The target is the lysozyme inhibitor LprI N-terminal domain-containing protein from Acinetobacter, possibly just one domain of it: MLFLSISHAGNINNFRENYVNLSDAYFKSLDDQIQFEYGLKGKEKSNLEQLEAKQKECLVEKSKMNLHQLIIDRYSAYQRYMQDTDEIIQTKNEFKLNQNTAQEHYLALKNELKKTQFSC

The starting binder is a nanobody (VHH) of 119 residues: ELQLVESGGGLVQAGGSLTVSCAASGFGSRYHIVGWSRQAPGKERELVAAILPRGGIIYADTVKGRFTISRDNAKNTLYLQMNSLKPEDTAMYYCAKKNPMRPGNYPYWGQGTQVTVSG

A model of the two together, with the target as the first chain:
Amino acid sequence: MLFLSISHAGNINNFRENYVNLSDAYFKSLDDQIQFEYGLKGKEKSNLEQLEAKQKECLVEKSKMNLHQLIIDRYSAYQRYMQDTDEIIQTKNEFKLNQNTAQEHYLALKNELKKTQFSC
Amino acid sequence: ELQLVESGGGLVQAGGSLTVSCAASGFGSRYHIVGWSRQAPGKERELVAAILPRGGIIYADTVKGRFTISRDNAKNTLYLQMNSLKPEDTAMYYCAKKNPMRPGNYPYWGQGTQVTVSG
């Protein structure tokens, strides 16, 4: 029983810290992507700008996958963390389906970029 | 349930100023993309301004230098200060939020507030 009490407390603190860190990484990659694309709005991208756009997209997919993997692996902790918000909580299976799609997209981008200066 | 309520629209003369606001009952997370869009009769809805989750701000080219978006997190309120208004700014103004962390997430929209610029 003592080990269960210690494990429970440590799991909640670890989930919160990991969730915040992975969320911040995802938001950083998303802000970078949006600002890059908006800065080029109405302009034709050069070949290098097209590769940089794909790198931004790759980094968004990578960070999103890391965040969603934590949510899938720790779904009960996620539900508990989110129960005090007004957010609609999606099911574990919804996260798993989106994770499969994101992984396919990420791997395709990674392979396309691997021999360029814009590897992810 | 999350609701977005716009207010502050009205009739204003060209060259005038107006502030519209959006209150979100049950809404307070800074992890959303929040912003304003507008739709004039017979036209497509267009982005006016947005605040990104890490605080970056974007504006449509047509409003840069005239409009200012801001957010008061303590009051769960989003603002759009509109200066140097033109007849072309006449539209229904909608606030919106999007949670980019949710898979398949669709933006939430308010009912809109009408801004009419005469002159």

The site is mostly helical. Along one stretch of the target, the hydrophobic side chains of Y26, F27, L30, I34 and Y38 lie among the acids D24 and D31, and a nearby loop adds E87 and Q90. At the start, the nanobody's CDR2 lies against target residues from F27 to Y38, while CDR1 and CDR3 each reach both F27 and the loop. Numbering is sequential along each chain and follows no antibody scheme.

All structures and changes in binding here come from computer prediction, not from experiment. Each step makes one or more swaps in the current lead, the best design so far, and is judged against it.

We begin in CDR2 with P53L, which scores far above the starting design. Proline touches only target F27. Leucine keeps that contact, reaches target L30 and makes a backbone hydrogen bond to target D31. Two things probably help: a longer hydrophobic side chain, and a backbone NH, which proline lacks. CDR1 adjusts too, with binder R30 gaining target S23 and F27 and binder Y31 gaining target M82, although a few contacts go, including the bond from binder H32 to target E87. This design becomes the current lead.

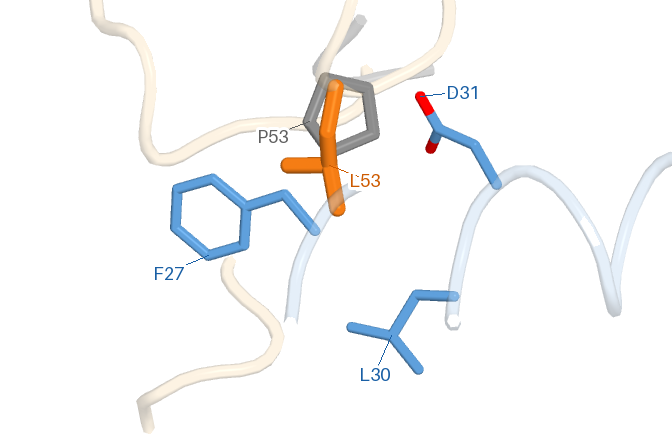
P53L beside target F27, L30 and D31, with the old side chain in gray, the new one in orange and target residues in blue. Throughout, dashed lines are the polar contacts of just the one model drawn; the text counts only contacts that most of the models share.

The next step pairs L53Y with I58M, both in CDR2, and is predicted to destabilize the complex. Tyrosine keeps leucine's contacts and also presses against target D31 and I34, while methionine extends from target Y38 to I34 and Q35. However, binder R30 loses its hold on target S23, D24 and F27. The bulky ring may be disturbing CDR1, though either swap could be responsible. Notice that extra contacts at the edited positions do not guarantee a better design.

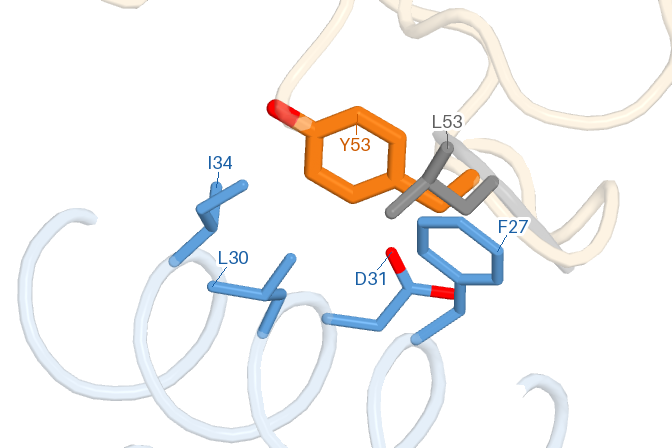
L53Y with target F27, L30, D31 and I34.

R54H in CDR2, combined with P103N in CDR3, scores below the current lead. Histidine retains arginine's contacts with target F27, K28 and D31 and adds a hydrogen bond to the backbone of target D24. Asparagine trades proline's contact with target Q90 for a hydrogen bond to target N98. Giving up a full positive charge near two acids is one plausible cost, and loosening CDR3 is another.

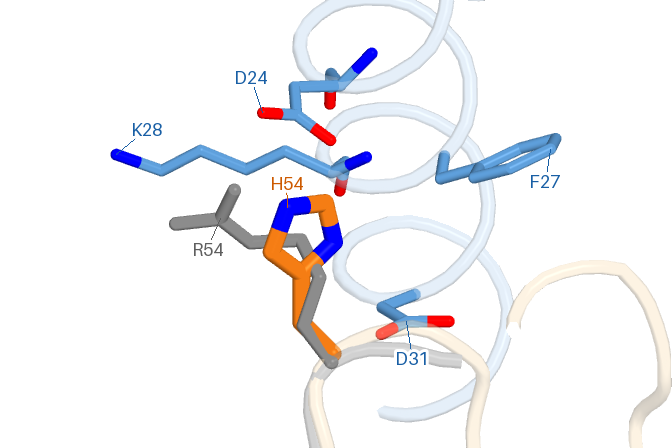
R54H among target D24, F27, K28 and D31.

Now R54K comes with Y106I in CDR3, and the pair is predicted to stabilize the complex. Lysine preserves the contacts with target F27 and K28 and the backbone bond to D31. It also forms a salt bridge with target D24 and rests against D31, so its charge seems well placed on this acidic patch. Binder position 106 has no lasting contact with the target before or after. The visible changes point to lysine, but the step does not separate the two swaps. Both are carried into the current lead.

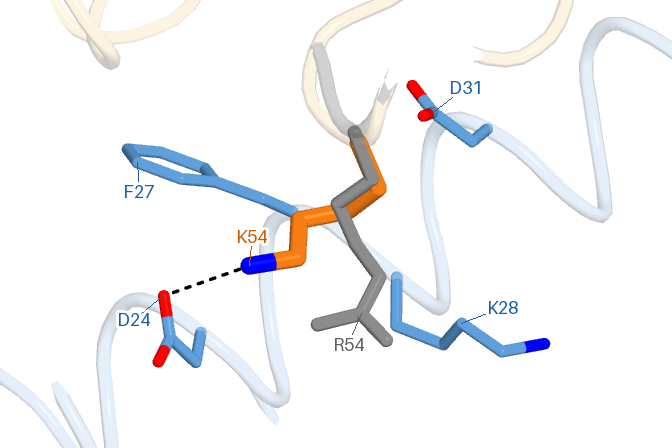
R54K among target D24, F27, K28 and D31.

With I58L, the design scores level with the current lead, so the swap is not kept. Isoleucine sits against target Y38, and leucine touches both Y38 and Q35. This end of the site appears to accept either shape of aliphatic side chain.

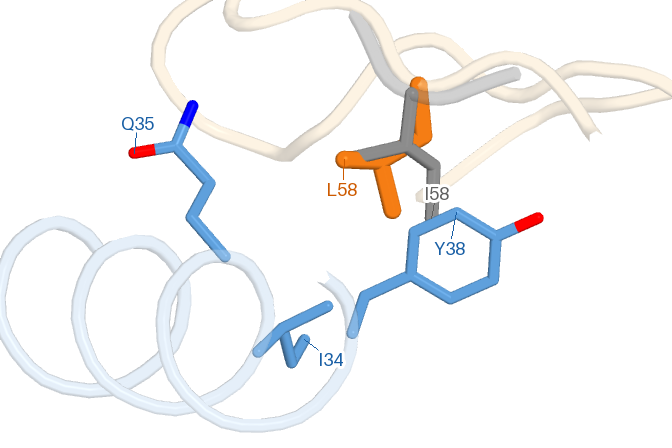
I58L next to target I34, Q35 and Y38.

Two CDR3 swaps, N99H and P103S, together score below the current lead. Histidine hydrogen-bonds to target E87 as asparagine does, but serine fails to replace proline against target Q90, and binder Y31 parts from target M82. Both designs that remove P103 have fallen back, which suggests that its rigid ring is useful, although each carries a second swap.

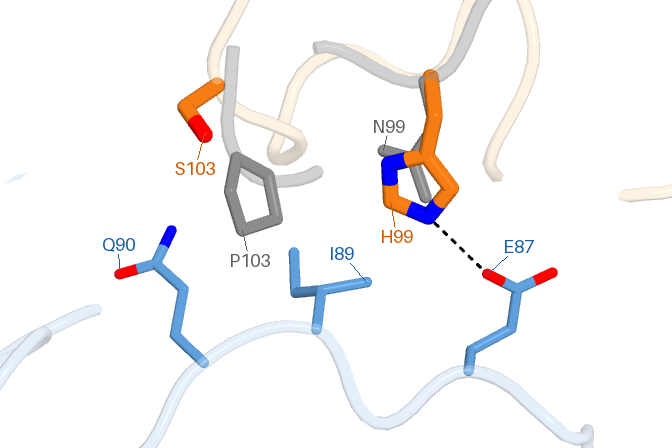
N99H and P103S with target E87, I89 and Q90.

In CDR1, R30Y is predicted to destabilize the complex. Arginine hydrogen-bonds to target S23, forms a salt bridge with D24 and leans on F27. Tyrosine manages only the F27 contact, and its neighbor, binder Y31, loses target Y19. A neutral ring seems a poor substitute for a flexible, charged chain beside these polar residues.

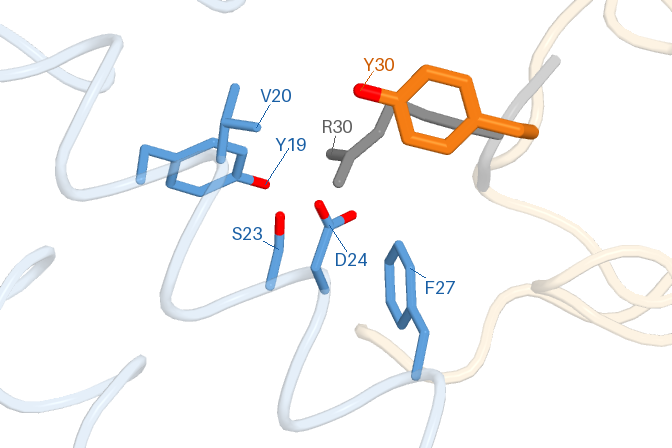
R30Y facing target Y19, V20, S23, D24 and F27.

L53P restores the starting residue and scores far below the current lead. Proline holds on to target F27 but gives up L30 and the backbone bond to D31, while binder R30 comes away from target S23, D24 and F27. Leucine's advantage therefore persists with K54 and I106 in the binder, and it may include helping to position CDR1.

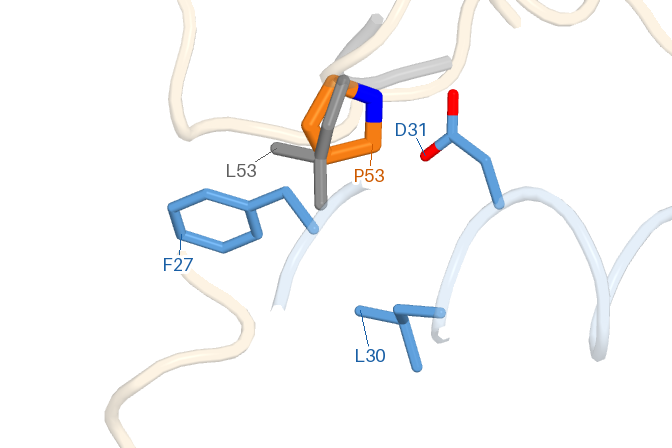
L53P beside target F27, L30 and D31.

G104D, in CDR3, leaves the prediction essentially unchanged. Neither glycine nor aspartate makes sustained contact with the target, which is probably why the added charge matters so little. The current lead keeps its glycine.

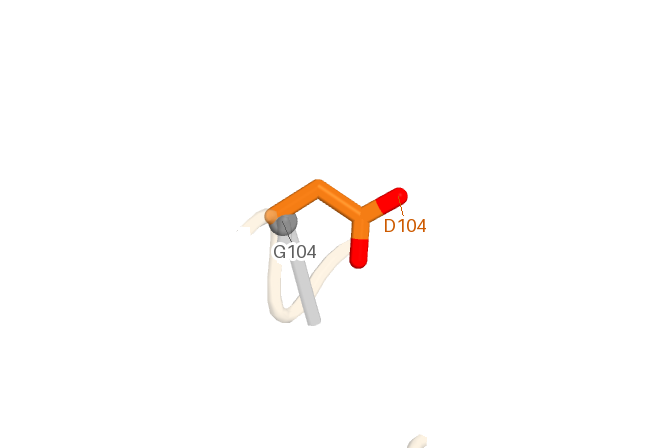
G104D, with no target residue near enough to be drawn.

Next comes L53I, which is predicted to destabilize the complex greatly. Isoleucine retains target F27 and the backbone bond to D31, but misses L30. Binder R30 also loses target S23 and F27, and binder Y31 loses target M82. This refines our reading of the first step: hydrophobicity and a backbone NH are not sufficient. Leucine branches one carbon farther from the backbone than isoleucine, and that shape probably lets it fit against F27 and L30 together.

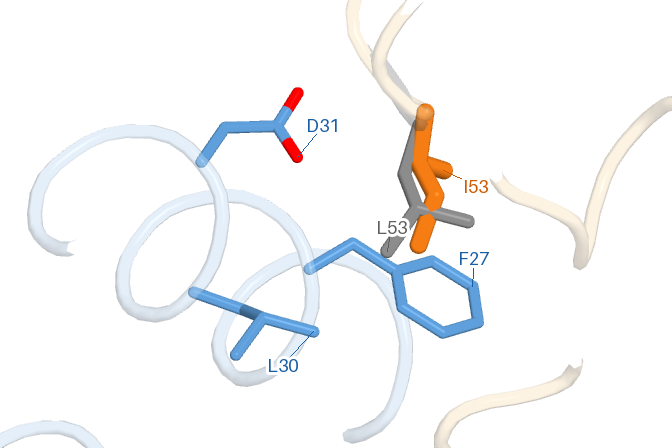
L53I beside target F27, L30 and D31.

Combining R30Q in CDR1 with M101D in CDR3 gives a design that scores about the same as the current lead. Glutamine stays on target F27 without arginine's bonds to S23 and D24. Aspartate exchanges methionine's contacts with target F27, L67 and Q90 for hydrogen bonds to Y26 and H68, and binder N99 lets go of target E87. The new bonds may offset the losses, or the lost contacts may be worth less than they look. Neither swap is kept.

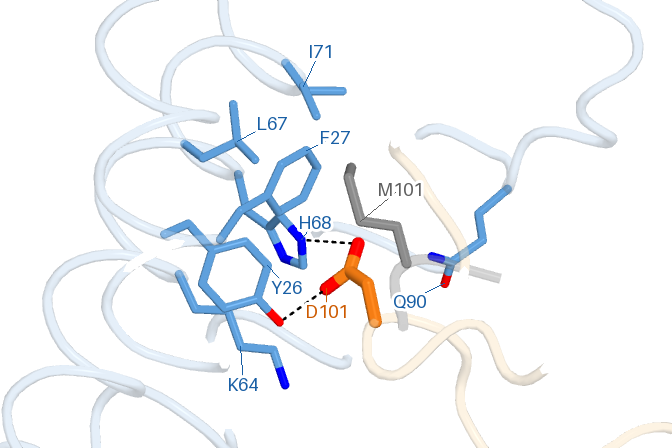
M101D with target Y26, F27, K64, L67, H68, I71 and Q90.

The CDR2 swap G56N scores on a par with the current lead and is set aside. Glycine only grazes target D31 and Q35, whereas asparagine settles against Q35. Covering a little more of this polar side chain apparently earns nothing.

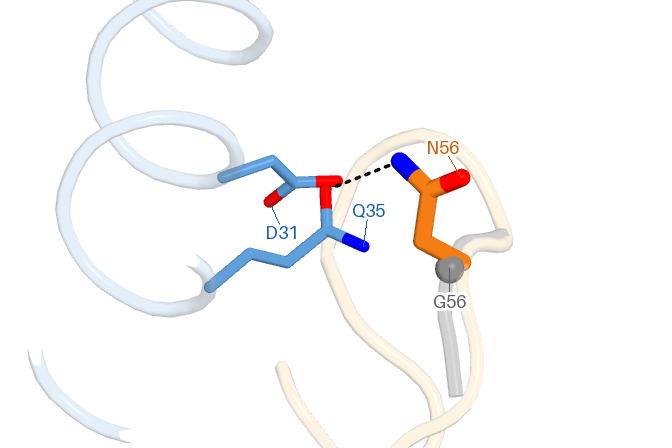
G56N near target D31 and Q35.

For I33M, in CDR1, predicted stability hardly moves. Methionine turns a glancing contact with target I34 into a fuller one, and binder P100 picks up target F27. The contacts do not explain the lack of gain, and the binder keeps I33.

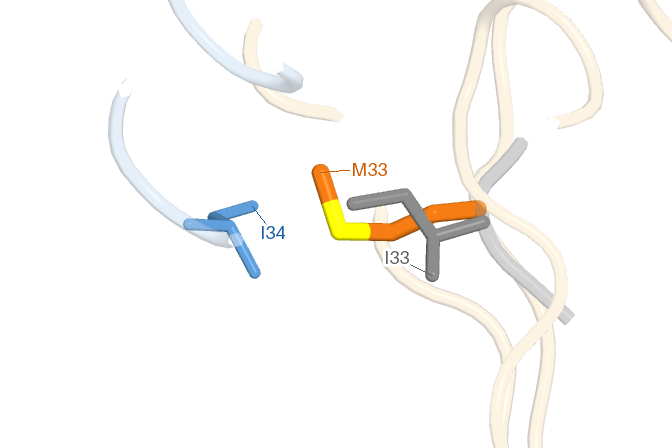
I33M next to target I34.

K54N and Y59W, made together in CDR2, score far below the current lead. Asparagine keeps the backbone bond to target D31 and adds another hydrogen bond there, but loses the D24 salt bridge and the contacts with F27 and K28. Tryptophan gains a backbone bond to target Y38, which tyrosine merely brushes, and binder Y31 loses target Y19. The short, neutral side chain at 54 is the likelier cause, though a cost from tryptophan cannot be excluded.

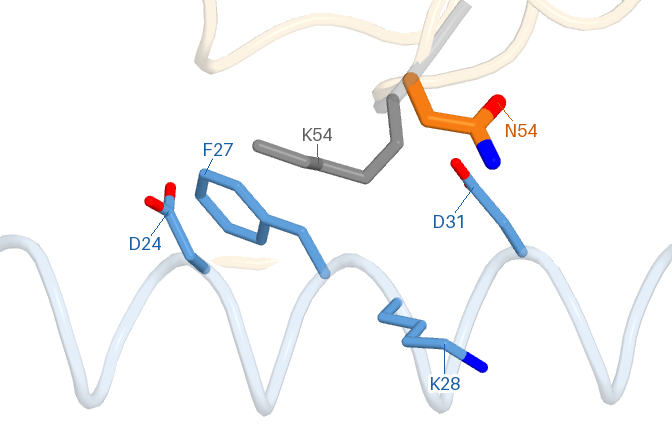
K54N among target D24, F27, K28 and D31.

Pairing H32S in CDR1 with K54R is predicted to destabilize the complex. Histidine and serine both have only marginal contact with target E87. Arginine reproduces most of lysine's interactions, here including the salt bridge to target D24, but it no longer rests against D31 and keeps only the backbone bond there. Lysine may thus offer a better fit as well as charge, although H32S could share in the decline.

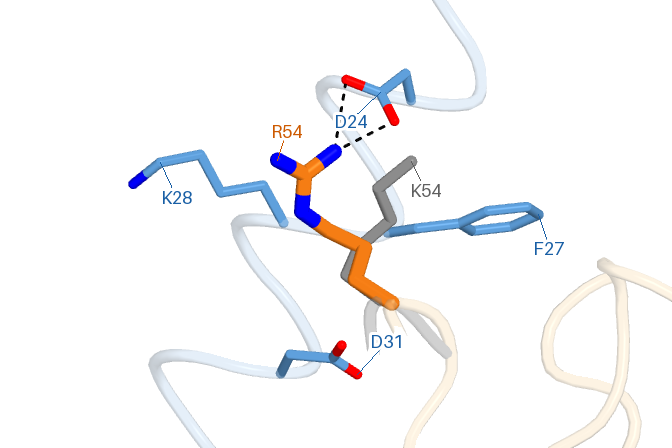
K54R among target D24, F27, K28 and D31.

When L53P is joined by P100A in CDR3, the design scores far below the current lead. Proline at 53 again forfeits target L30 and the D31 bond. Alanine at 100 also leaves L30, contacting target F27 and making a backbone bond to Y26 instead. Binder M101 and P103 lose target Q90 as binder R102 takes it up. Since L53P alone causes a large drop, we learn little about alanine.

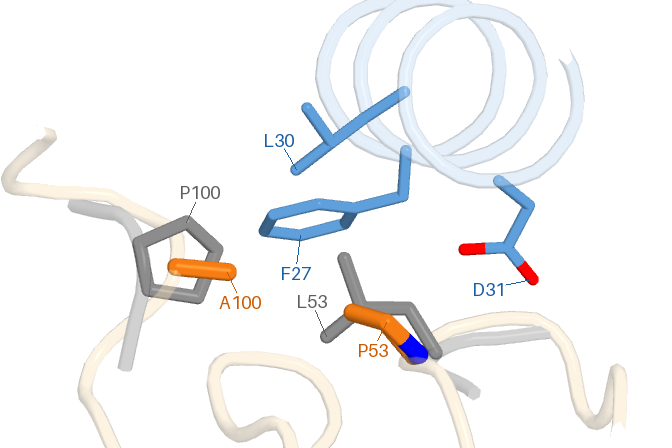
L53P and P100A with target F27, L30 and D31.

The neighboring CDR2 swaps L52K and L53R are predicted to destabilize the complex severely. In the current lead, binder L52 lies against target D31, I34 and Q35, while L53 covers target F27 and L30. Neither replacement finds a steady contact, and the nanobody docks differently. Burying charged groups is costly, so this largely hydrophobic stretch probably cannot accommodate them, even with acids nearby.

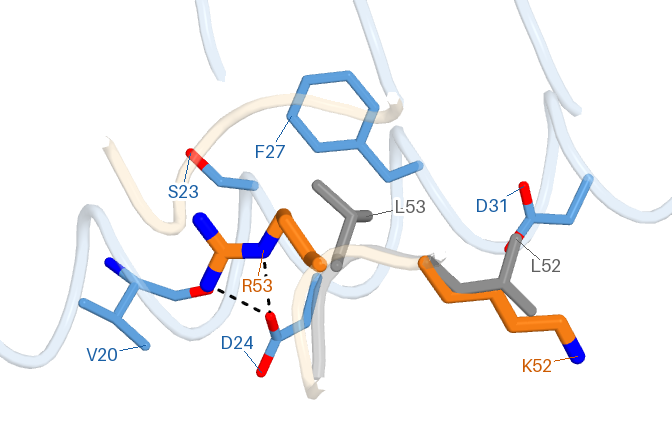
L52K and L53R, with the earlier binder superimposed, near target V20, S23, D24, F27 and D31.

N99R, alone in CDR3, scores far below the current lead. Asparagine simply hydrogen-bonds to target E87. Arginine forms a salt bridge with it, touches target M82, and hydrogen-bonds to target Y78 and the backbone of I88. These attractive contacts belong to a different binding orientation, however. The long side chain may not fit the original arrangement, so that local gains come at the expense of the whole interface.

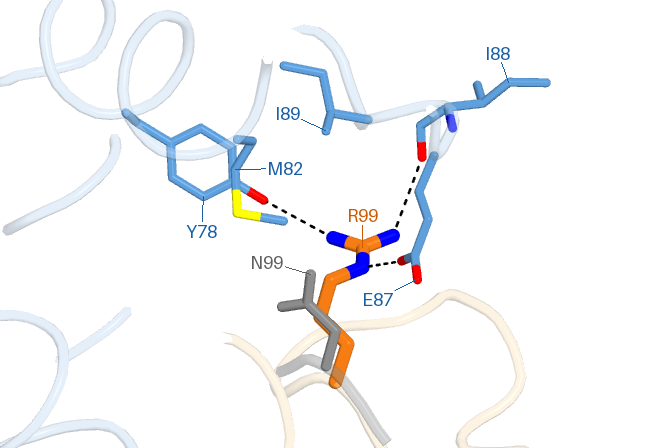
N99R, with the earlier binder superimposed, near target Y78, M82, E87, I88 and I89.

With L52Y and L53K together, the design falls far below the current lead. The two leucines cover the target helix from F27 to Q35, but their replacements yield no reliable placement of the nanobody, so there are no new contacts to interpret. A larger ring beside a charge plausibly spoils the hydrophobic fit.

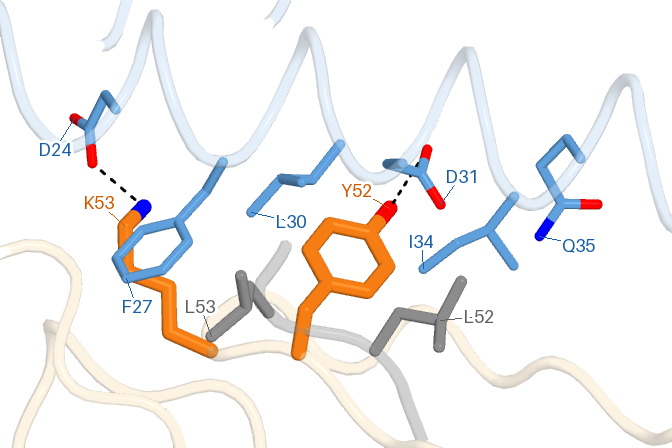
L52Y and L53K with target D24, F27, L30, D31, I34 and Q35.

The best design overall carries P53L, R54K and Y106I. It scores far above the start, and its interface is predicted with confidence. Its sequence is: ELQLVESGGGLVQAGGSLTVSCAASGFGSRYHIVGWSRQAPGKERELVAAILLKGGIIYADTVKGRFTISRDNAKNTLYLQMNSLKPEDTAMYYCAKKNPMRPGNIPYWGQGTQVTVSG

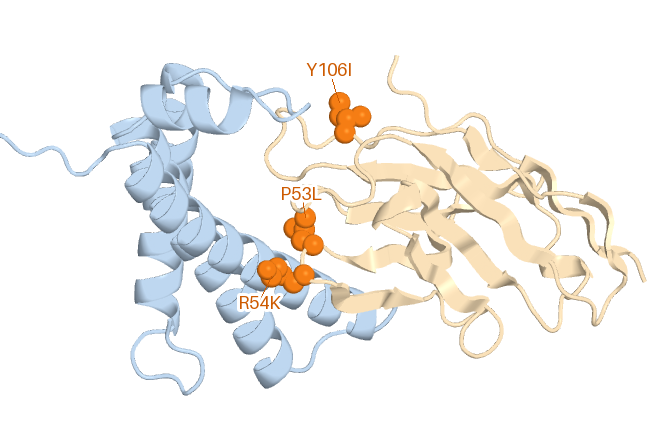
The whole final complex, with the target in pale blue, the binder in pale orange and the side chains changed by P53L, R54K and Y106I as orange spheres.

What does this target want from a binder? Above all, the predictions favor a CDR2 that fits the helix around target F27, L30 and D31. The clearest preference is for leucine at binder position 53, which covers both hydrophobic residues while its backbone bonds to the acid. Beside it, they favor keeping the aliphatic L52 against target I34 and placing lysine at 54 to span target F27 and reach D24, though the evidence for those two positions comes from paired swaps.

Around this core, the favored binder keeps the long, charged R30 at target S23 and D24, the aromatic Y31 against target Y19, F27 and M82, and an aliphatic residue at 58 on target Y38. In CDR3 it has the small, polar N99 at target E87, with prolines at 100 and 103 against target L30 and Q90. The swaps tried at binder positions 33, 56 and 104 are tolerated without benefit, as is R30Q together with M101D.

The predictions argue against proline or isoleucine at 53, positive charges in the 52–53 pair, tyrosine at 30, arginine at 99 and probably a short, neutral residue at 54. They favor side chains that fit while leaving the neighboring loops and the nanobody's orientation intact over those that simply add contacts.